The target is a DUF4258 domain-containing protein from Clostridia.

Target sequence: MKLRFTAHAEKQLIERKLDKKLVGETVCNPERIIPQGQDVLIYQKVYKETGKEYLLRVAVKLSGDSHVVLTAYKTSKIKKYGGDKS

Starting nanobody (VHH), numbered sequentially along the chain: QVQLVESGGGLVQTGDSLRLSCAASGRTSILLTMGWFRQAPGKERELVAAINVRSGSTYYADFAKGRFTISRDNAKNMLYLRMSSLKPEDTAVYYCAASTRNVDVLGERDYDYWGQGTQVTVSS

Here is the predicted structure of the unmutated complex.
Amino acid sequence: MKLRFTAHAEKQLIERKLDKKLVGETVCNPERIIPQGQDVLIYQKVYKETGKEYLLRVAVKLSGDSHVVLTAYKTSKIKKYGGDKS
Amino acid sequence: QVQLVESGGGLVQTGDSLRLSCAASGRTSILLTMGWFRQAPGKERELVAAINVRSGSTYYADFAKGRFTISRDNAKNMLYLRMSSLKPEDTAVYYCAASTRNVDVLGERDYDYWGQGTQVTVSS
Repeated sequence: MKLRFTAHAEKQLIERKLDKKLVGETVCNPERIIPQGQDVLIYQKVYKETGKEYLLRVAVKLSGDSHVVLTAYKTSKIKKYGGDKS
Repeated sequence: QVQLVESGGGLVQTGDSLRLSCAASGRTSILLTMGWFRQAPGKERELVAAINVRSGSTYYADFAKGRFTISRDNAKNMLYLRMSSLKPEDTAVYYCAASTRNVDVLGERDYDYWGQGTQVTVSS
């Protein structure tokens, strides 16, 4: 799998203080993939930070063999996106 | 949307082998786990085997270990279940199922997409 980040995504990761390595890990080993529209997939995984859980959500476009990260954010609203359990 | 279609069921004798197939179509890139379930008359649907789409890691129910093999052809989006040493107790409708969740999905409620099922009948 090839992973690429758009310039917009690169900026957002810095602004939102998101670890690029964790974003990459979420795309490679997601807990769930949710379609959003025609050509965007949301890759998501629950992570712990200082004893609290959050859901990292990564918007990805598939382009050939590449997974192109368009944006990413984290949220504490885990149940809203079906990310908290089996 | 994802569609799953099973084939390969039938009537066989005790000791026979049978291979079930499941064709996946549609938006299959969202699938992380695939599995086979079975339901005998009057019983709850139970997991037979599951496979992680990305890693190829497998899980087998105790009754299936050593007799059944789950496998997947990623290029063709095909899921297989090879069943050997079949017993009358294996008589059931077998269902292909798929999940947008990781491999730890062992209950039927964790699976989002289901085939219509294929009947396997094992005679004495």

Every structure and binding effect described here is predicted by computation, not measured.

## Mutant 1: R101Y + N102R

In the binder's CDR3, R101 lies against the like-charged target R32, while N102 contacts target P30 and E31. The double mutant ranks better than the start and becomes the template, the design on which further swaps are made.

Y101 hydrogen-bonds to target R32. R102 keeps the backbone bond to target E31, adds a salt bridge to it and bonds to target N29. Relieving repulsion and pairing opposite charges may both help.

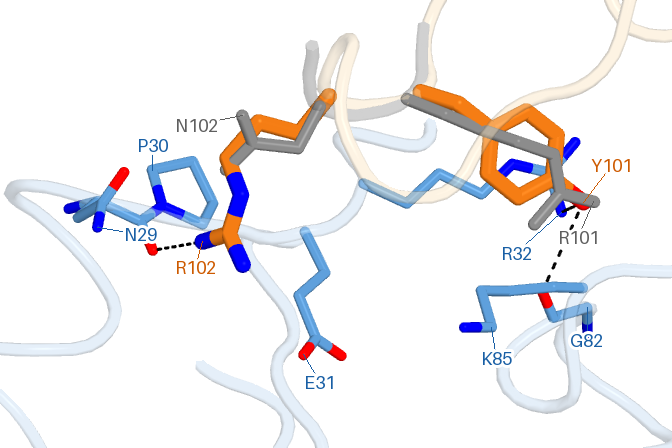
R101Y + N102R, with old side chains gray, new ones orange and target residues, including N29, E31 and R32, blue. Each close-up shows one of several predicted models, with close polar atoms joined by dashes; the description keeps to bonds found in a majority of the models.

## Mutant 2: R27L + S29I + I30F + D110V

In CDR1, R27 touches target P35 and bonds to nearby backbone, S29 grazes the target, and I30 rests on target I33 and P35. D110 in CDR3 has no stable partner. This set ranks better, and all four swaps are kept.

L27 and I29 now meet target L62, F30 reaches target L41 as well, and V110 remains free. Fuller coverage of a hydrophobic patch is a plausible reason, though no single swap can take the credit.

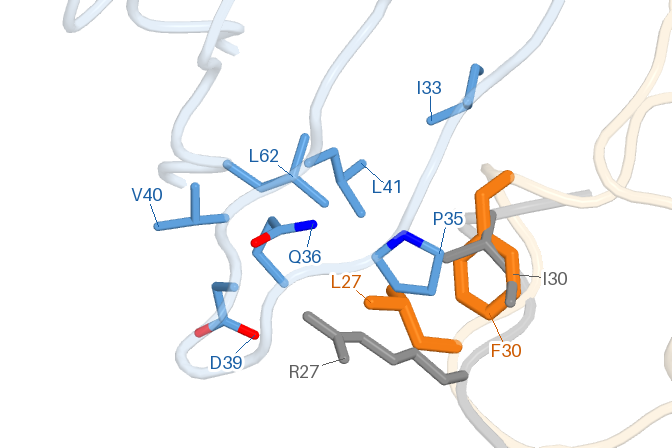
R27L + I30F beside target I33, P35, L41 and L62.

## Mutant 3: D104K

D104 in CDR3 makes no lasting contact with the target. Reversing its charge ranks better, so K104 joins the template.

The lysine finds no partner either. Binder V103 gains contact with target S86, while Y101 and R102 each lose a bond to target backbone. These shifts do not clearly explain the gain.

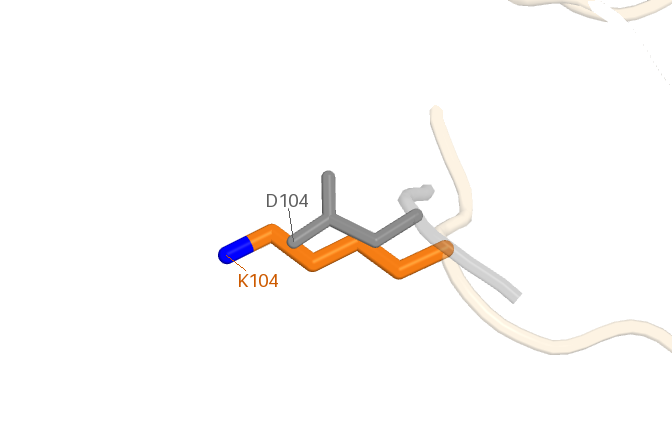
D104K, with no target residue near enough to draw.

## Mutant 4: R102L

Binder R102 hydrogen-bonds to target N29 and lies along target E31, close to the positive K45. With leucine here, the design ranks worse and is set aside.

L102 retains the packing and backbone bond with E31 but loses the bond to N29. A long, positive side chain probably suits these polar and acidic neighbors better, despite K45.

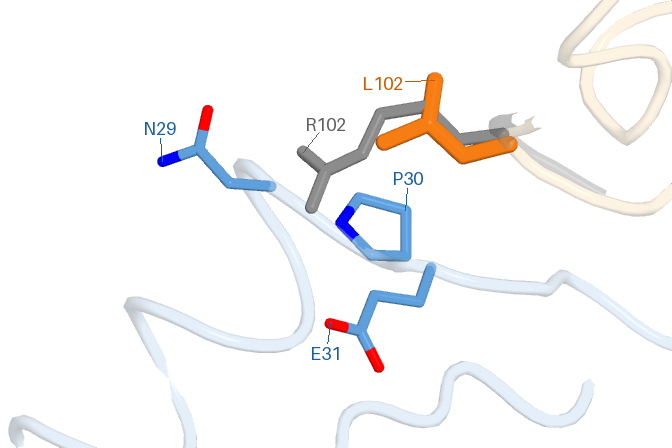
R102L beside target N29, P30 and E31.

## Mutant 5: R102P

Binder R102 also pairs its backbone with that of target E31. Proline ranks far worse, and no reliable complex is predicted. It lacks an amide hydrogen and restricts the loop's shape, so it likely disrupts that pairing.

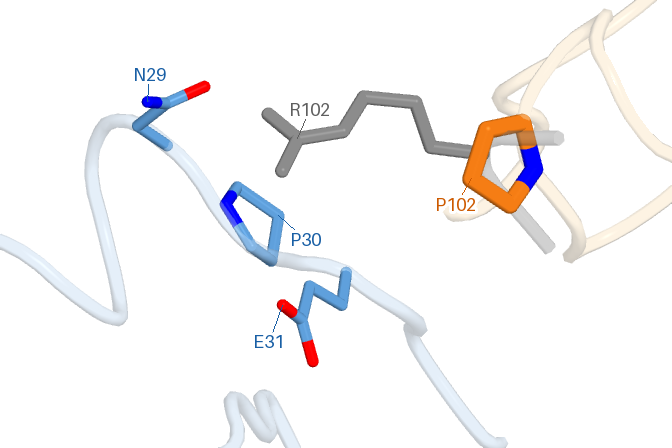
R102P with target N29, P30 and E31.

## Mutant 6: I29L + Y101W

Binder I29 only brushes the patch around target L41 and L62. Y101 hydrogen-bonds to target R32 and touches target G82 and K85. The pair ranks worse than the template.

L29 settles against L41 and L62, while W101 loses the R32 bond and the K85 contact. Removing the tyrosine hydroxyl may outweigh the added packing, although either swap could be responsible.

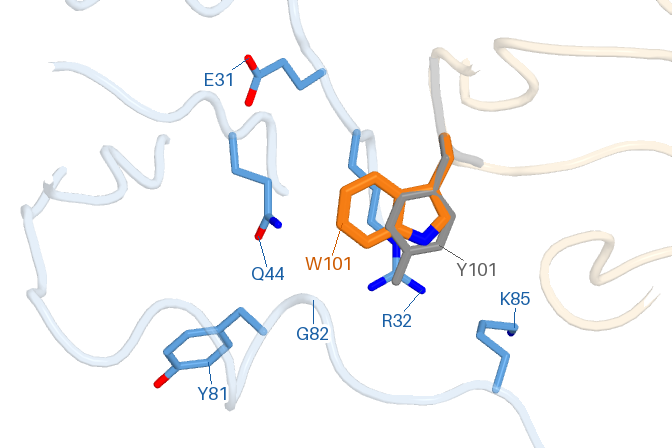
Y101W near target R32, G82 and K85.

## Mutant 7: F30N + Y101E

Binder F30 covers target I33, P35 and L41, and Y101 leans on target R32. Replacing both rings ranks far worse.

The binder cannot be placed with confidence, so its new contacts are unknown. Lost packing at both sites is a reasonable guess, and an acid that might complement R32 does not rescue the pair.

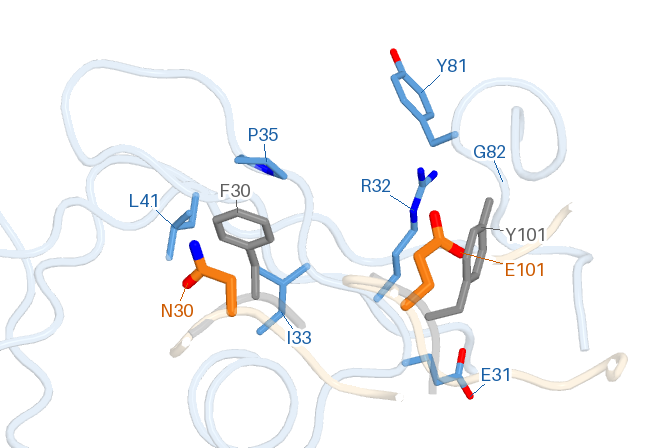
F30N + Y101E overlaid on the template's pose, near target R32, I33, P35 and L41.

## Mutant 8: F30I + R102N

These swaps restore the starting residues at F30, on the target's hydrophobic patch, and R102, beside target N29 and E31. The reversion ranks worse.

I30 falls short of target L41, N102 makes no bond to N29, and binder L27 moves from target L62 to P35. Shorter reach at either swapped position could account for the drop.

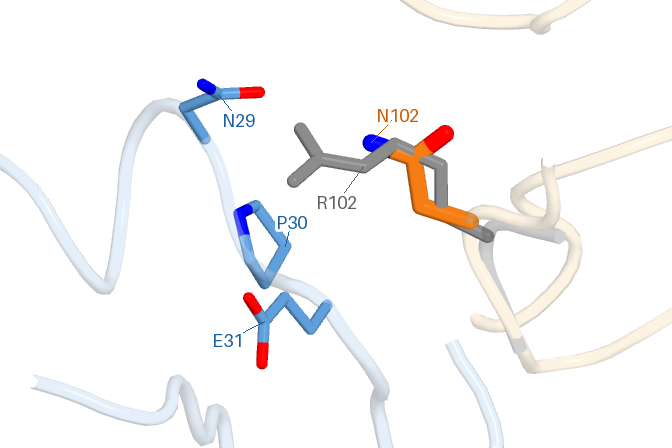
R102N beside target N29, P30 and E31.

## Mutant 9: Y101D + V103W

In CDR3, Y101 sits against target R32, G82 and K85, and V103 touches target S86. The result ranks far worse and yields no dependable binding mode. Aspartate may give up too much packing, tryptophan may crowd the target loop, or both.

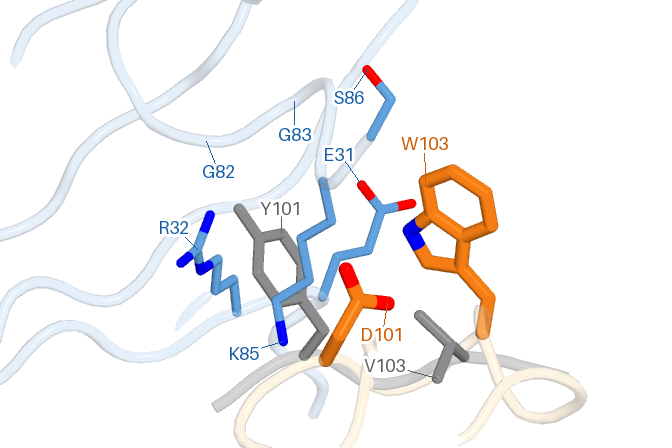
Y101D + V103W with target R32, G82, K85 and S86.

## Mutant 10: V110R

V110 in CDR3 just skims target K85. Arginine ranks about the same, and the template keeps valine.

R110 makes only glancing contact with target G82 and D84, without a salt bridge. The position seems peripheral enough to accept either side chain.

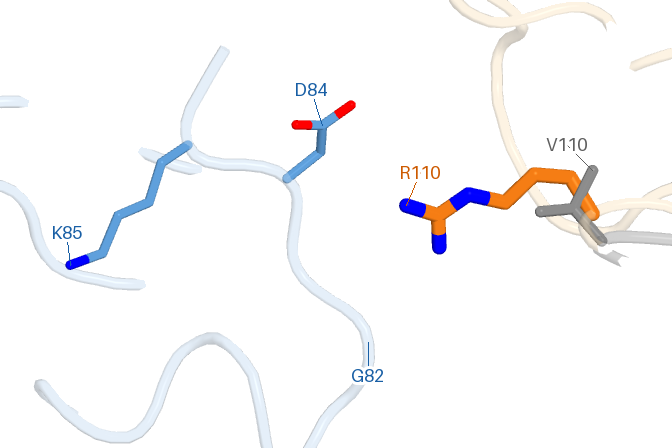
V110R near target G82, D84 and K85.

## Mutant 11: N52S + Y111V

Neither N52 in CDR2 nor Y111 in CDR3 touches the target consistently. The mutant ranks better and becomes the new template.

Both new residues also stay off the target. Binder V110 now rests on target K85, and R102 loses its bond to target N29. An effect on loop shape is possible, but the contacts leave the gain unexplained.

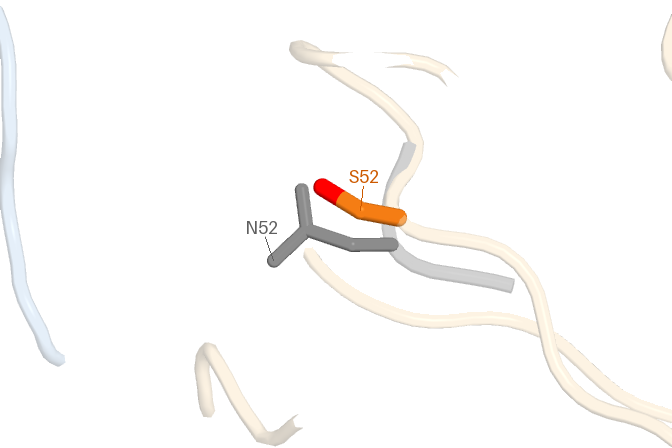
N52S, with no target residue within drawing range.

## Mutant 12: I29W + R54K

Binder I29 contacts target L62. R54 in CDR2 bonds to the backbone of target C28 and lies against target P30. Together the swaps rank far worse.

W29 still meets L62, but binder L27 no longer does. K54 keeps the C28 bond and loses P30. Lysine may be a poor substitute for arginine's broad, flat tip, and tryptophan's bulk may add to the cost.

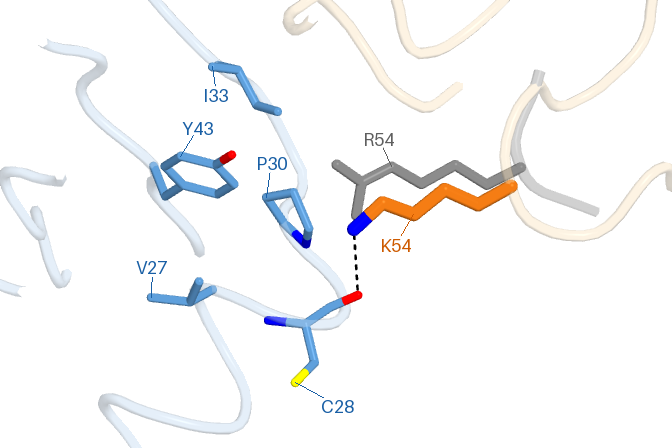
R54K beside target V27, C28 and P30.

## Mutant 13: R54Y

Here binder R54, the partner of target C28 and P30, changes alone. Tyrosine ranks far worse.

Y54 holds no stable contact, the binder shifts, and CDR1 loses packing against target L62 and some against I33. This suggests that the arginine helps position the whole nanobody.

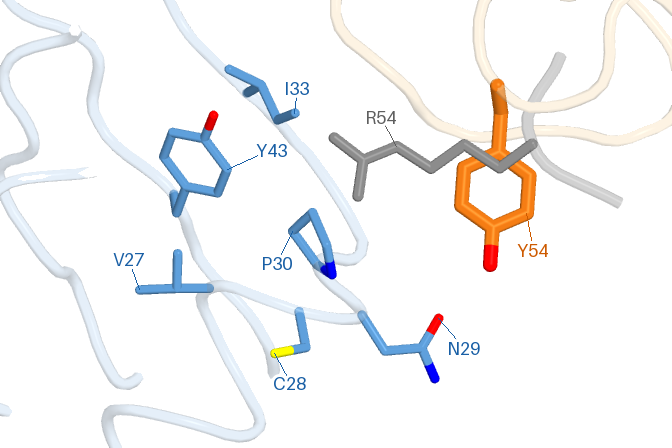
R54Y with target C28, N29 and P30.

## Mutant 14: L32R + R54S

Binder L32 in CDR1 nestles against target P30, R32 and I33, while R54 holds target C28 and P30. This mutant ranks far worse.

The new arginine still packs there, and S54 trades the old partners for target N29. Binder R102 gains polar contacts, but T100 loses its bond to target R32 and CDR1 leaves target L62. Losing R54 could explain the result, though added positive charge beside target R32 may contribute.

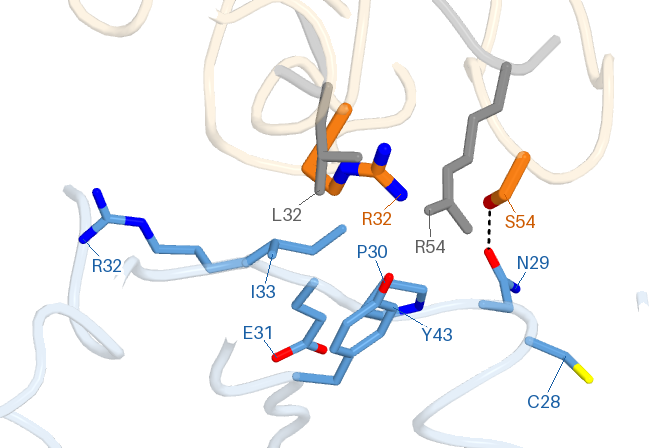
L32R + R54S among target N29, P30, R32 and I33.

## Mutant 15: T100E + Y101W

In CDR3, T100 and Y101 both hydrogen-bond to target R32, and T100 pairs backbones with target I33. The combination ranks far worse.

E100 nevertheless keeps the pairing and forms a salt bridge with R32. W101 packs without a hydrogen bond, and binder L27 loses target L62. The contacts hardly explain so large a drop, and they show that a new salt bridge is no guarantee of improvement.

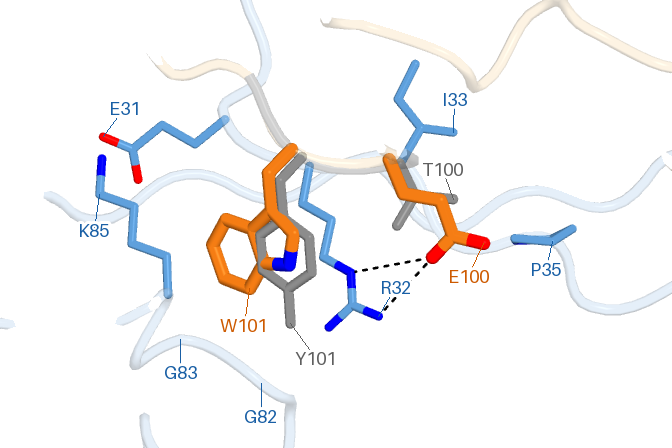
T100E + Y101W near target R32, I33, G82 and K85.

## Mutant 16: T100W

Binder T100 sits where the two backbones meet, bonded to target R32 and I33. Tryptophan ranks far worse, leaving the binder's placement uncertain. The large ring probably cannot fit this close approach, and the threonine hydroxyl is gone too.

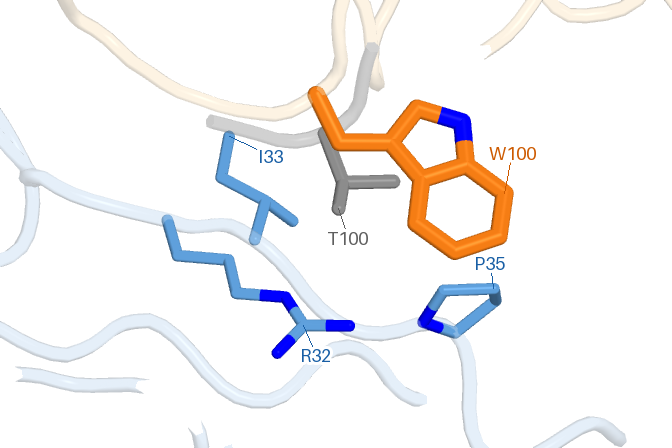
T100W with target R32, I33 and P35.

## Mutant 17: F30L

In the current template, binder F30 rests on target I33 and P35. Leucine leaves the ranking essentially unchanged, so phenylalanine stays.

L30 covers the same two residues, with some contacts rearranged elsewhere. Hydrophobic coverage appears to matter more here than an aromatic ring.

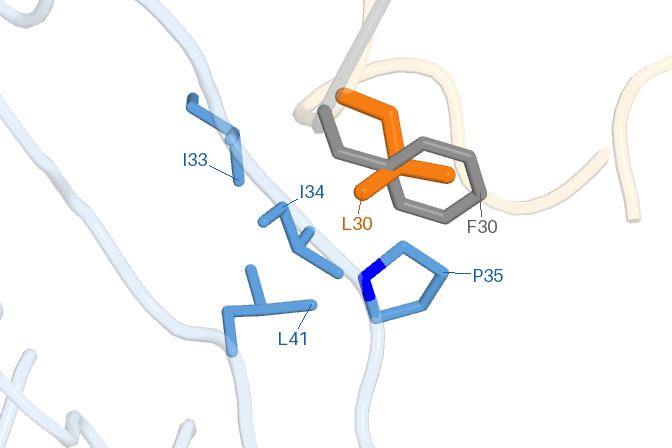
F30L beside target I33, P35 and L41.

## Mutant 18: T100V + Y101R

Binder T100 and Y101 each hydrogen-bond to target R32. With both replaced, the design ranks far worse and gives no trustworthy complex. The swaps remove two hydroxyls and return a positive charge to the vicinity of R32, and either change could hurt.

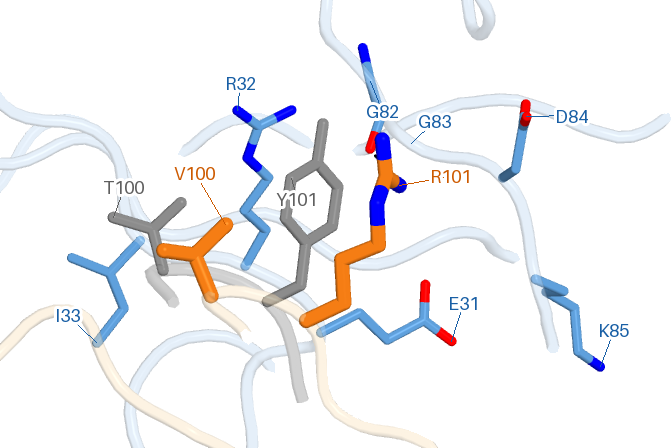
T100V + Y101R near target R32, I33 and K85.

## What the predictions favor

The best design is mutant 11, which ranks far better than the start and has a confidently predicted interface. It carries R27L + S29I + I30F + N52S + R101Y + N102R + D104K + D110V + Y111V.

Final sequence: QVQLVESGGGLVQTGDSLRLSCAASGLTIFLLTMGWFRQAPGKERELVAAISVRSGSTYYADFAKGRFTISRDNAKNMLYLRMSSLKPEDTAVYYCAASTYRVKVLGERVVDYWGQGTQVTVSS

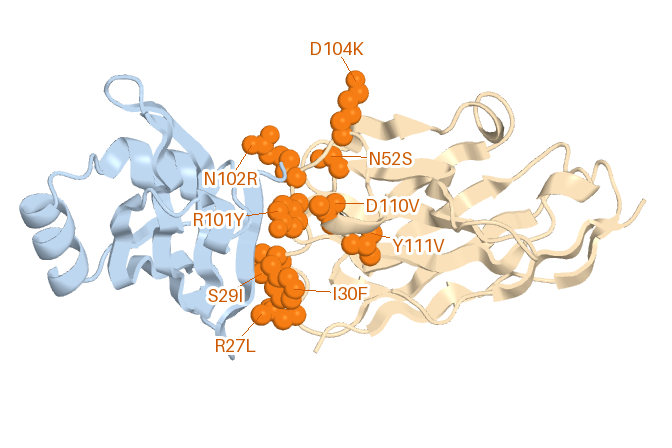
The final complex, with the target pale blue, the binder pale orange and side chains that differ from the start as orange spheres.

The predictions favor a CDR3 that pairs its backbone with target E31 and I33. Binder position 100 prefers a small, polar threonine and 101 a tyrosine, both bonding to target R32, which also forms a salt bridge with binder D112. Arginine is favored at 102, alongside target E31, and at CDR2 position 54, against target C28 and P30.

In CDR1, the favored side chains are hydrophobic: L27 and I29 on target L62, phenylalanine or leucine at 30 on target I33 and P35, and L32 against target P30, R32 and I33. Binder position 110 is more tolerant, while K104 and the S52 and V111 pair help without steady contacts of their own.

For predicted binding, avoid replacing binder R54, adding bulk at 100, or putting proline or leucine at 102. Charged residues and tryptophan at 101 also look unfavorable, though they were only compared alongside other swaps.